Side-chain swaps in an antibody Fv against SdhE

The target is the FAD assembly factor SdhE from Stenotrophomonas: MDEATELKRIRWRSRRGMRELDRLFDRYLDHAWATAPTAERAVFLRMLDCEDDKLWRWSMGYEECPDVELVALLRKIAAMPA

The starting Fv, numbered sequentially along each chain, is: VH: QVQLVQSGAEVKKPGSSVKVSCKASGGNLNRHPVSWVRQAPGQGLEWMGWINAFLRKLNYAQKFQGRVIITADESSNTAYMELNSLKSEDTAVYYCAKYTRVSSPQDPDSNLLYMGIWGQGTMVTVSS VL: DIVLTQTPLSLPVSLGDQASISCRSSQSVVFSGGDTLLHWYLQKPGQSPKLLIYKVSNRFSGVPDRFSGSGSGTDFTLKISRVEAEDLGVYFCSQDDYKMIVTFGAGTKLELK

The two are predicted to dock like this:
Amino acid sequence: MDEATELKRIRWRSRRGMRELDRLFDRYLDHAWATAPTAERAVFLRMLDCEDDKLWRWSMGYEECPDVELVALLRKIAAMPA
Amino acid sequence: QVQLVQSGAEVKKPGSSVKVSCKASGGNLNRHPVSWVRQAPGQGLEWMGWINAFLRKLNYAQKFQGRVIITADESSNTAYMELNSLKSEDTAVYYCAKYTRVSSPQDPDSNLLYMGIWGQGTMVTVSS
Amino acid sequence: DIVLTQTPLSLPVSLGDQASISCRSSQSVVFSGGDTLLHWYLQKPGQSPKLLIYKVSNRFSGVPDRFSGSGSGTDFTLKISRVEAEDLGVYFCSQDDYKMIVTFGAGTKLELK
């Protein structure tokens, strides 16, 4: 499977129907995925496995995320342009 | 221990704006959200919005959308609330409140955040 | 939007009385995972509000065990087993909704008869 097809599959899997989560995933995929290290891509894929209500609360900072790698990724995404 | 110190009381004319500051000491403001809550004399509490500077997120109460601007300056460890187009009904004490992580024996691993630290309040009086 | 209705709005007591304050929400306040984000604050005269009870029944640090919270669904209660002078003030319930919008009840003033 080539990179373009894999990205389309990941973007399809990232649709949650919550505007804020969909924007969060699109931001990473638009700005970082193509050049991201394998380890960072693995963190992002693990982020996709999180429950939506937990990820929402973590991304808004309403609940502390116990996973330091997810926290670092959320901060990195927050710094990306819209 | 984190403490929140707010700017001093203000007297404003209708149609003007006010900007209240909320400086944290003894900890970092930007990791967790800061809410702004107001209380008109003899009335209850009214949530205005919050900011998370670390995650660059904002949320405003619908009533204040378009009139309130909440910001934070990470370098000065200070949050701000600006309310525009002031009316006499905006006369109130304005509080900042920082979210903190809380745990209990029933839920020792809780990572939820609550408005656990409140500033002293800032009286804003709007009069002609 | 969720509306919180507190009753009574004023509660006159003698020191040593039991006190009971009700908070009713217009909708269920339970999130996925079973958390009920219903909280209680006390505002003593001349002071800022302070967190008293979080998640229905959990006492915040330093809160005496004479305070207890209970409830489920849409009906919640704060109880004080023996009112002391330091308990006088206004009690607010609050909730965080699914979108992290905060709502407060109108308050219940606990005051001496």
């Amino acid at each position: 499977m080539d990179e373009a097809t894999e990205l389309k599959r990941i973007r399809w899997r990232s649709r949650r129907g919550m505007r804020e989560l969909d924007r969060l995933f699109d931001r990473y995929l638009d700005h970082a995925w193509a050049t991201a290290p394998t380890a960072e891509r693995a963190v992002f894929l693990r982020m996709l496995d999180c429950e939506d209500d937990k990820l929402w609360r973590w991304s808004m900072g309403y609940e502390e995320c116990p996973d330091v790698e997810l926290v670092a990724l959320l901060r990195k995404i927050a710094a990306m342009p819209a | 221990q984190v403490q929140l110190v707010q700017s001093g009381a203000e007297v404003k004319k209708p149609g003007s704006s006010v900007k209240v500051s909320c400086k944290a000491s003894g900890g970092n403001l930007n990791r967790h959200p800061v809410s702004w809550v107001r209380q008109a004399p003899g009335q209850g509490l009214e949530w205005m919005g919050w900011i998370n500077a670390f995650l660059r997120k904002l949320n405003y109460a619908q009533k204040f959308q378009g009139r309130v601007i909440i910001t934070a300056d990470e370098s000065s460890n200070t949050a701000y609330m600006e309310l525009n187009s002031l009316k006499s009904e905006d006369t109130a004490v304005y509080y900042c409140a920082k979210y903190t992580r809380v745990s209990s024996p029933q839920d020792p691993d809780s990572n939820l955040l609550y408005m656990g630290i409140w500033g002293q309040g800032t009286m804003v009086t709007v009069s002609s | 939007d969720i509306v919180l209705t507190q009753t009574p709005l004023s509660l006159p007591v003698s020191l040593g009385d039991q006190a009971s304050i009700s908070c009713r929400s217009s909708q269920s306040v339970v999130f996925s995972g079973g958390d009920t984000l219903l909280h209680w604050y006390l505002q003593k005269p001349g002071q800022s509000p302070k967190l008293l009870i979080y998640k229905v029944s959990n006492r915040f640090s330093g809160v005496p065990d004479r305070f207890s919270g209970s409830g489920s669904g849409t009906d919640f209660t704060l109880k004080i087993s023996r009112v002391e002078a330091e308990d006088l003030g206004v009690y607010f319930c609050s909730q965080d909704d699914y979108k992290m919008i905060v709502t407060f009840g109108a308050g219940t003033k606990l005051e001496l008869k």

All structures and effects on binding described here are computed predictions, not laboratory measurements.

The first mutant swaps heavy-chain arginine 101 to tyrosine and light-chain methionine 100 to arginine, and predicted target engagement falls far below that of the starting design, our reference. Arg101 originally forms a salt bridge with target Glu64, while Met100 lies against target Trp56, Arg57 and Tyr62. The mutant cannot be placed reliably. A new positive charge near target Arg57 may be unfavorable, but either swap could be responsible.

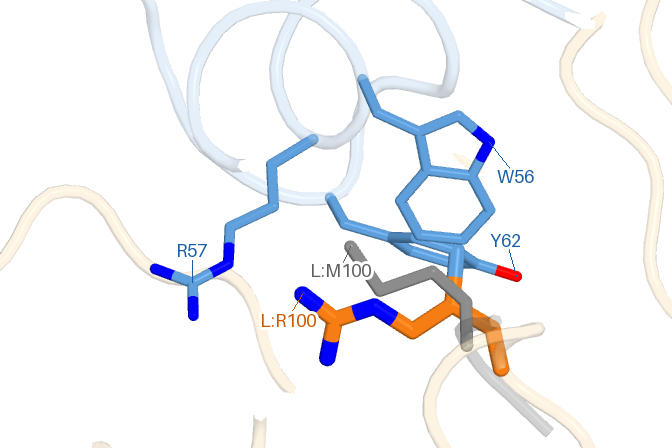
Light-chain methionine 100 to arginine, with the old side chain gray, the new one orange, and target Trp56, Arg57 and Tyr62 blue. Throughout, dashed lines are the polar contacts of just the one model drawn; only those that persist from model to model count as bonds in the text.

The heavy-chain leucine 113 to tyrosine mutant shows far poorer predicted binding. In CDR-H3, Leu113 rests against target Tyr62 and Glu63, and its backbone hydrogen-bonds to that of Tyr62. With tyrosine, no dependable binding mode emerges, which suggests that the larger ring does not fit where the backbones meet.

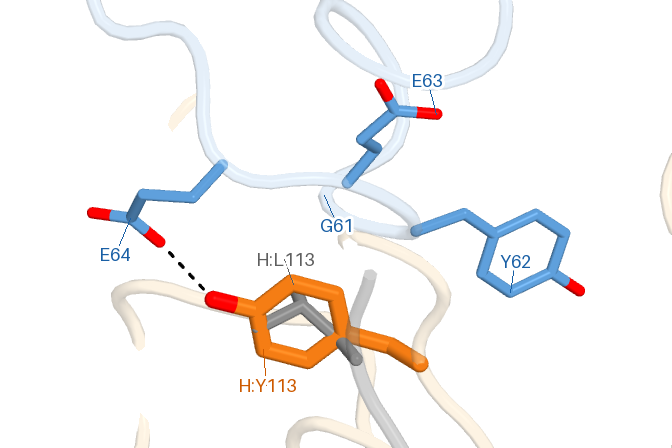
Heavy-chain leucine 113 to tyrosine, beside target Tyr62 and Glu63.

A binder carrying heavy-chain arginine 101 to threonine is predicted to outperform the reference, and replaces it. Threonine gives up the salt bridge but still touches target Glu64, which now pairs with heavy-chain Arg31. Elsewhere, light-chain Tyr98 settles against target Trp56 and heavy-chain Lys57 no longer sits near the like-charged target Arg27, although some packing on target Gly61 and Tyr62 is lost. The gain may come from this wider rearrangement.

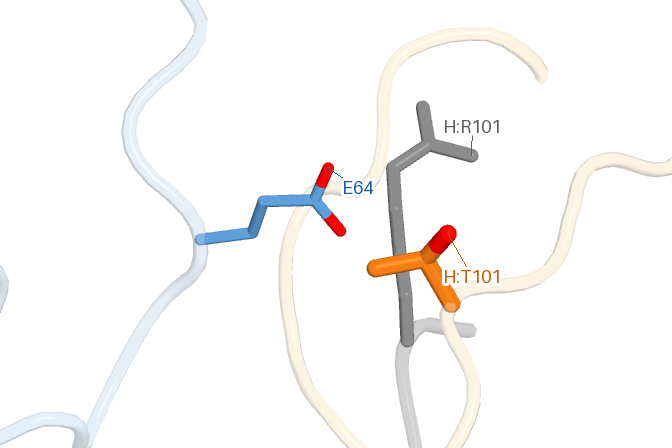
Heavy-chain arginine 101 to threonine, beside target Glu64.

With heavy-chain arginine 31 to isoleucine, predicted affinity is compromised. This CDR-H1 arginine supplies the newly formed salt bridge to target Glu64, whereas isoleucine is uncharged and only grazes it. The glutamate appears to benefit from a positive partner.

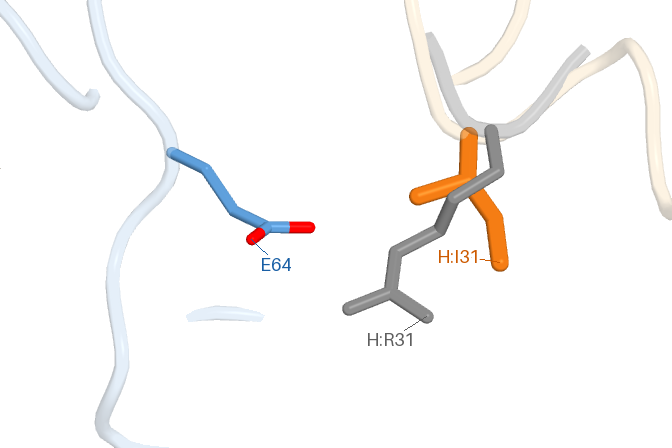
Heavy-chain arginine 31 to isoleucine, beside target Glu64.

Swapping heavy-chain asparagine 52 to serine and heavy-chain threonine 101 to lysine reduces modelled engagement. Position 52 hardly reaches the target with either residue. Lysine adds a salt bridge to target Glu64, and packing grows along target Ser59 to Gly61, but the backbone of heavy-chain Phe54 loses its hydrogen bond to target Arg75. Whichever swap is at fault, an added salt bridge does not guarantee a gain.

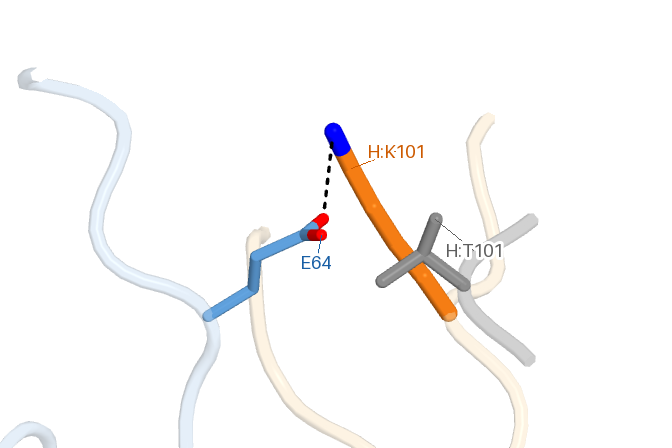
Heavy-chain threonine 101 to lysine, beside target Glu64.

The mutant combining heavy-chain histidine 32 to tyrosine with heavy-chain phenylalanine 54 to histidine shows much weaker predicted binding. In the reference, His32 hydrogen-bonds to target Glu64, and Phe54 covers target Val71 and Arg75. The mutant's placement is uncertain. Crowding by tyrosine and the loss of a nonpolar ring are both plausible causes.

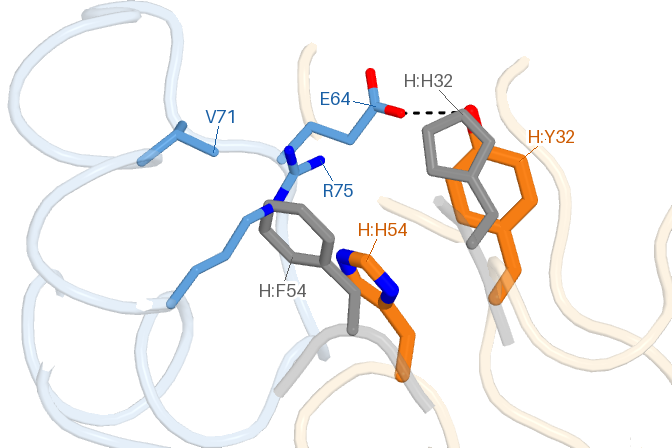
Heavy-chain histidine 32 to tyrosine and phenylalanine 54 to histidine, with target Glu64, Val71 and Arg75.

An Fv carrying heavy-chain asparagine 52 to serine and heavy-chain arginine 56 to glutamine is expected to underperform the reference. Glutamine removes a positive charge near target Arg75, but only brushes target Ala78 and Ala79, whereas arginine packs against Ala79. Ser52 makes no lasting contact. Both mutants containing this serine fare worse, which casts suspicion on it without isolating its effect.

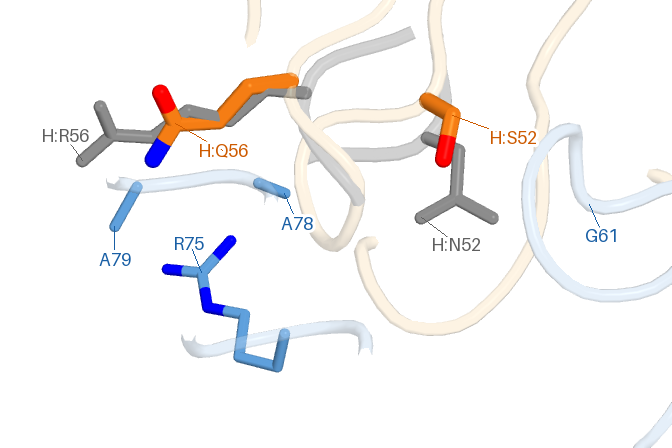
Heavy-chain asparagine 52 to serine and arginine 56 to glutamine, with target Gly61, Arg75, Ala78 and Ala79.

For heavy-chain leucine 55 to glutamate together with heavy-chain lysine 57 to arginine, computed affinity is severely compromised. The original CDR-H2 residues lean on target Leu74 and Met60, respectively, and the mutant yields no trustworthy complex. Placing a carboxylate against a nonpolar surface is probably costly, though the bulkier arginine may contribute.

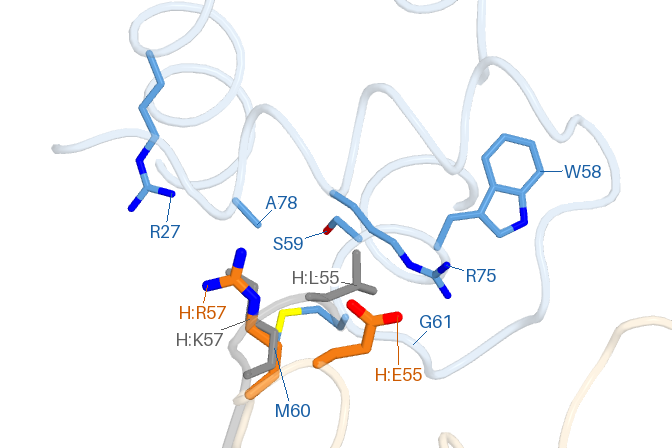
Heavy-chain leucine 55 to glutamate and lysine 57 to arginine, near target Arg27, Ser59, Met60 and Arg75.

The predicted effect of heavy-chain asparagine 111 to arginine plus light-chain tyrosine 98 to histidine is improved engagement, and both swaps enter the reference. Arg111 keeps the backbone hydrogen bond and packing with target Glu64, and extends to target Pro66. His98 only skims target Trp56 and Tyr62, where tyrosine packs against Trp56. The contacts point to the longer arginine, but neither swap is tested alone.

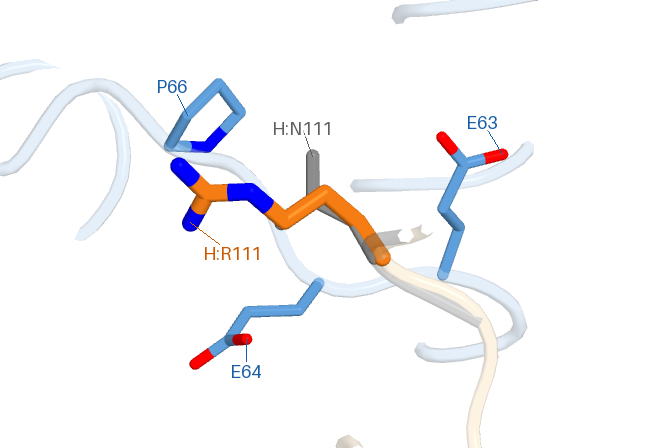
Heavy-chain asparagine 111 to arginine, with target Glu63, Glu64 and Pro66.

The mutant with heavy-chain leucine 55 to phenylalanine and heavy-chain threonine 101 to arginine shows far better predicted binding and becomes the reference. Leucine touches only target Leu74, whereas the broad ring also reaches target Gly61, Val71 and Arg75. Arg101, the starting residue, replaces threonine's hydrogen bond to target Glu64 with a salt bridge. Heavy-chain Arg31 now meets target Val71, and heavy-chain Pro33 meets target Gly61 and Tyr62. Because removing Arg101 helped earlier, phenylalanine is the likelier source of the gain, although the two may cooperate.

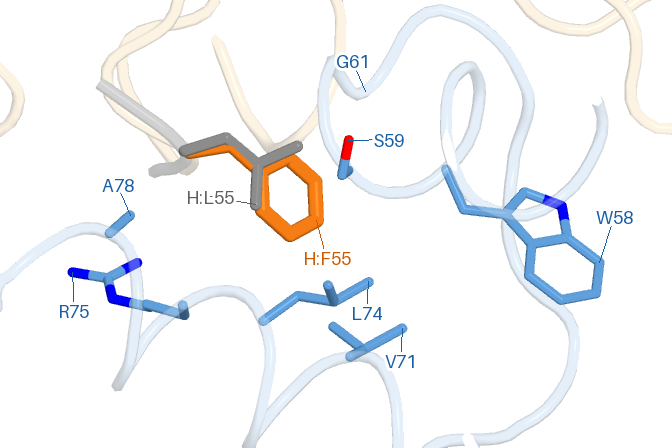
Heavy-chain leucine 55 to phenylalanine, among target Gly61, Val71, Leu74 and Arg75.

A binder carrying light-chain serine 32 to threonine and light-chain aspartate 96 to asparagine falls short of the reference in predicted binding. Thr32 stays against target Asp53, and its hydrogen bond to target Arg57 now involves the backbone. Asn96 loses the aspartate's hydrogen bond and packing with target Tyr62, and heavy-chain Tyr99 also loses its bond to that residue. A looser hold on Tyr62 is a reasonable explanation, though the swaps are not separated.

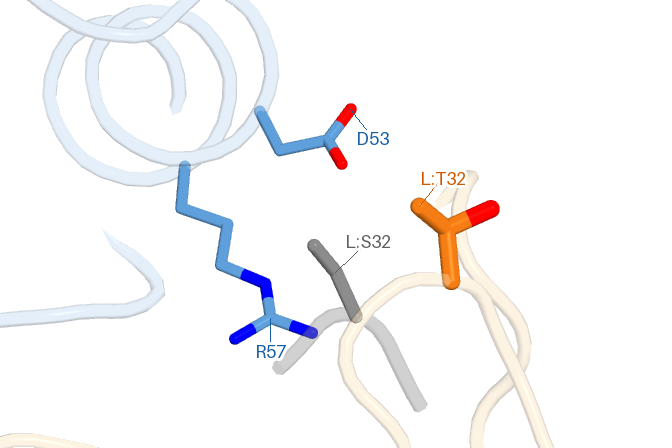
Light-chain serine 32 to threonine, with target Asp53 and Arg57.

With heavy-chain arginine 31 to lysine and heavy-chain tyrosine 99 to asparagine, modelled affinity drops. Lys31 gives up the contact with target Val71 and scarcely reaches target Gly61. Asn99 retains only a faint touch on target Tyr62, in place of packing and a hydrogen bond. Either shorter side chain may simply lack the necessary reach.

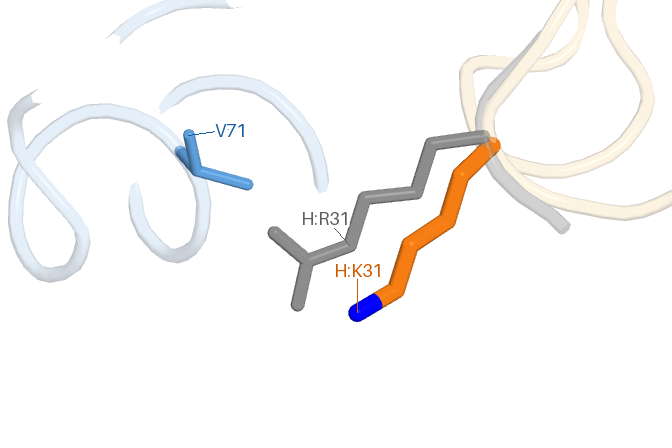
Heavy-chain arginine 31 to lysine, beside target Val71.

Swapping heavy-chain proline 33 to phenylalanine sharply reduces predicted engagement. Proline sits against target Gly61 and Tyr62, and phenylalanine adds target Met60. Other contacts also appear, but in the heavy chain Trp50 parts from target Tyr62, Phe55 parts from target Val71, and Asn52 loses its hydrogen bond to the target Gly61 backbone. The large ring seems to displace CDR-H2.

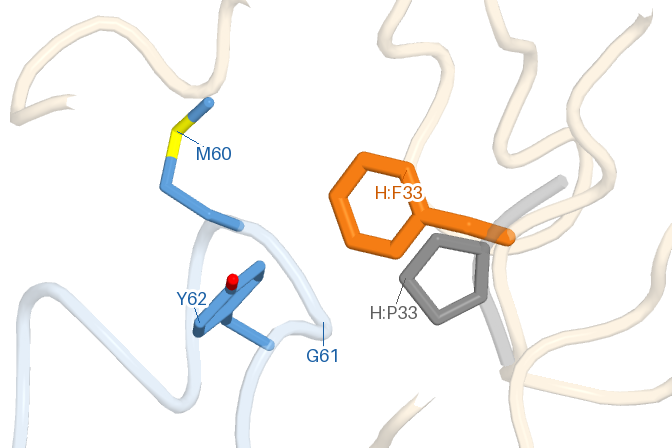
Heavy-chain proline 33 to phenylalanine, with target Met60, Gly61 and Tyr62.

The mutant with heavy-chain arginine 111 to leucine and light-chain serine 32 to glycine shows essentially unchanged predicted binding, so the reference stays. Leucine loses a salt bridge to target Glu64 but preserves the backbone hydrogen bond and the packing on target Glu64 and Pro66. Glycine lets go of target Asp53 and Arg57. Unless the swaps offset each other, packing seems to matter more than charge at position 111, and Ser32 contributes little.

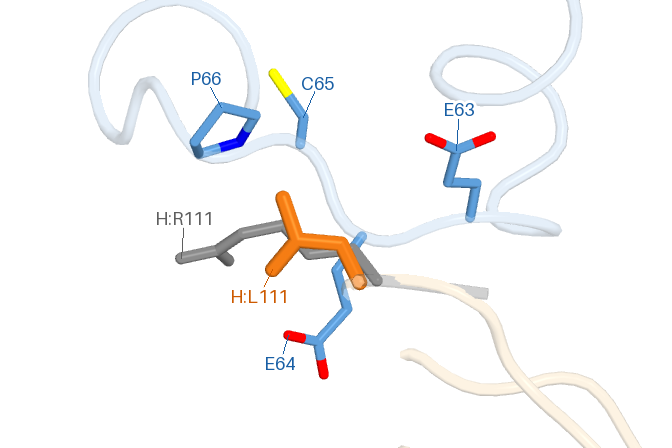
Heavy-chain arginine 111 to leucine, with target Glu64 and Pro66.

An Fv carrying light-chain phenylalanine 31 to glycine roughly matches the reference in computed binding, and is not carried forward. The CDR-L1 ring's contact with target Arg57 disappears, while heavy-chain Phe54 gains a backbone hydrogen bond to target Arg75. The lost contact appears to be minor or readily compensated.

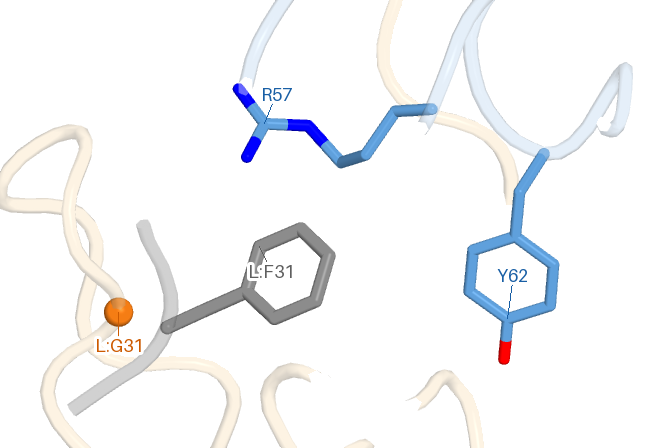
Light-chain phenylalanine 31 to glycine, with target Arg57 and Tyr62.

The best design differs from the start by heavy-chain leucine 55 to phenylalanine, heavy-chain asparagine 111 to arginine and light-chain tyrosine 98 to histidine. It has a confidently modelled interface and is predicted to bind far better than the starting Fv.

Its sequence is: VH: QVQLVQSGAEVKKPGSSVKVSCKASGGNLNRHPVSWVRQAPGQGLEWMGWINAFFRKLNYAQKFQGRVIITADESSNTAYMELNSLKSEDTAVYYCAKYTRVSSPQDPDSRLLYMGIWGQGTMVTVSS VL: DIVLTQTPLSLPVSLGDQASISCRSSQSVVFSGGDTLLHWYLQKPGQSPKLLIYKVSNRFSGVPDRFSGSGSGTDFTLKISRVEAEDLGVYFCSQDDHKMIVTFGAGTKLELK

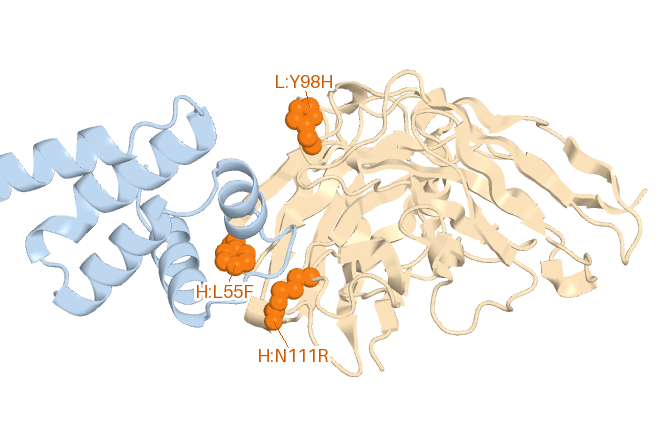
The final complex, with the target pale blue, the binder pale orange and the side chains that differ from the start as orange spheres.

Against SdhE, the predictions favor a hold on three neighboring surfaces. The helical patch of target Val71, Leu74 and Arg75 suits nonpolar rings at heavy-chain positions 54 and 55. Target Tyr62 suits hydrogen bonds from heavy-chain Tyr99 and light-chain Asp96, with close packing from heavy-chain Pro33, Trp50 and Leu113 and light-chain Met100. Target Glu64 suits a hydrogen bond from heavy-chain His32 and a nearby arginine, whose best location depends on the rest of the design, while a longer or more nonpolar side chain than asparagine at heavy-chain 111 reaches target Pro66.

The predictions most clearly disfavor aromatic bulk at heavy-chain 33 and 113, and the removal of target Glu64's salt bridge without a replacement. The paired swaps also caution against charge at heavy-chain 55 or light-chain 100, serine at heavy-chain 52, and loss of the hydrogen bonds to target Tyr62. Light-chain positions 31 and 32 appear to allow more freedom.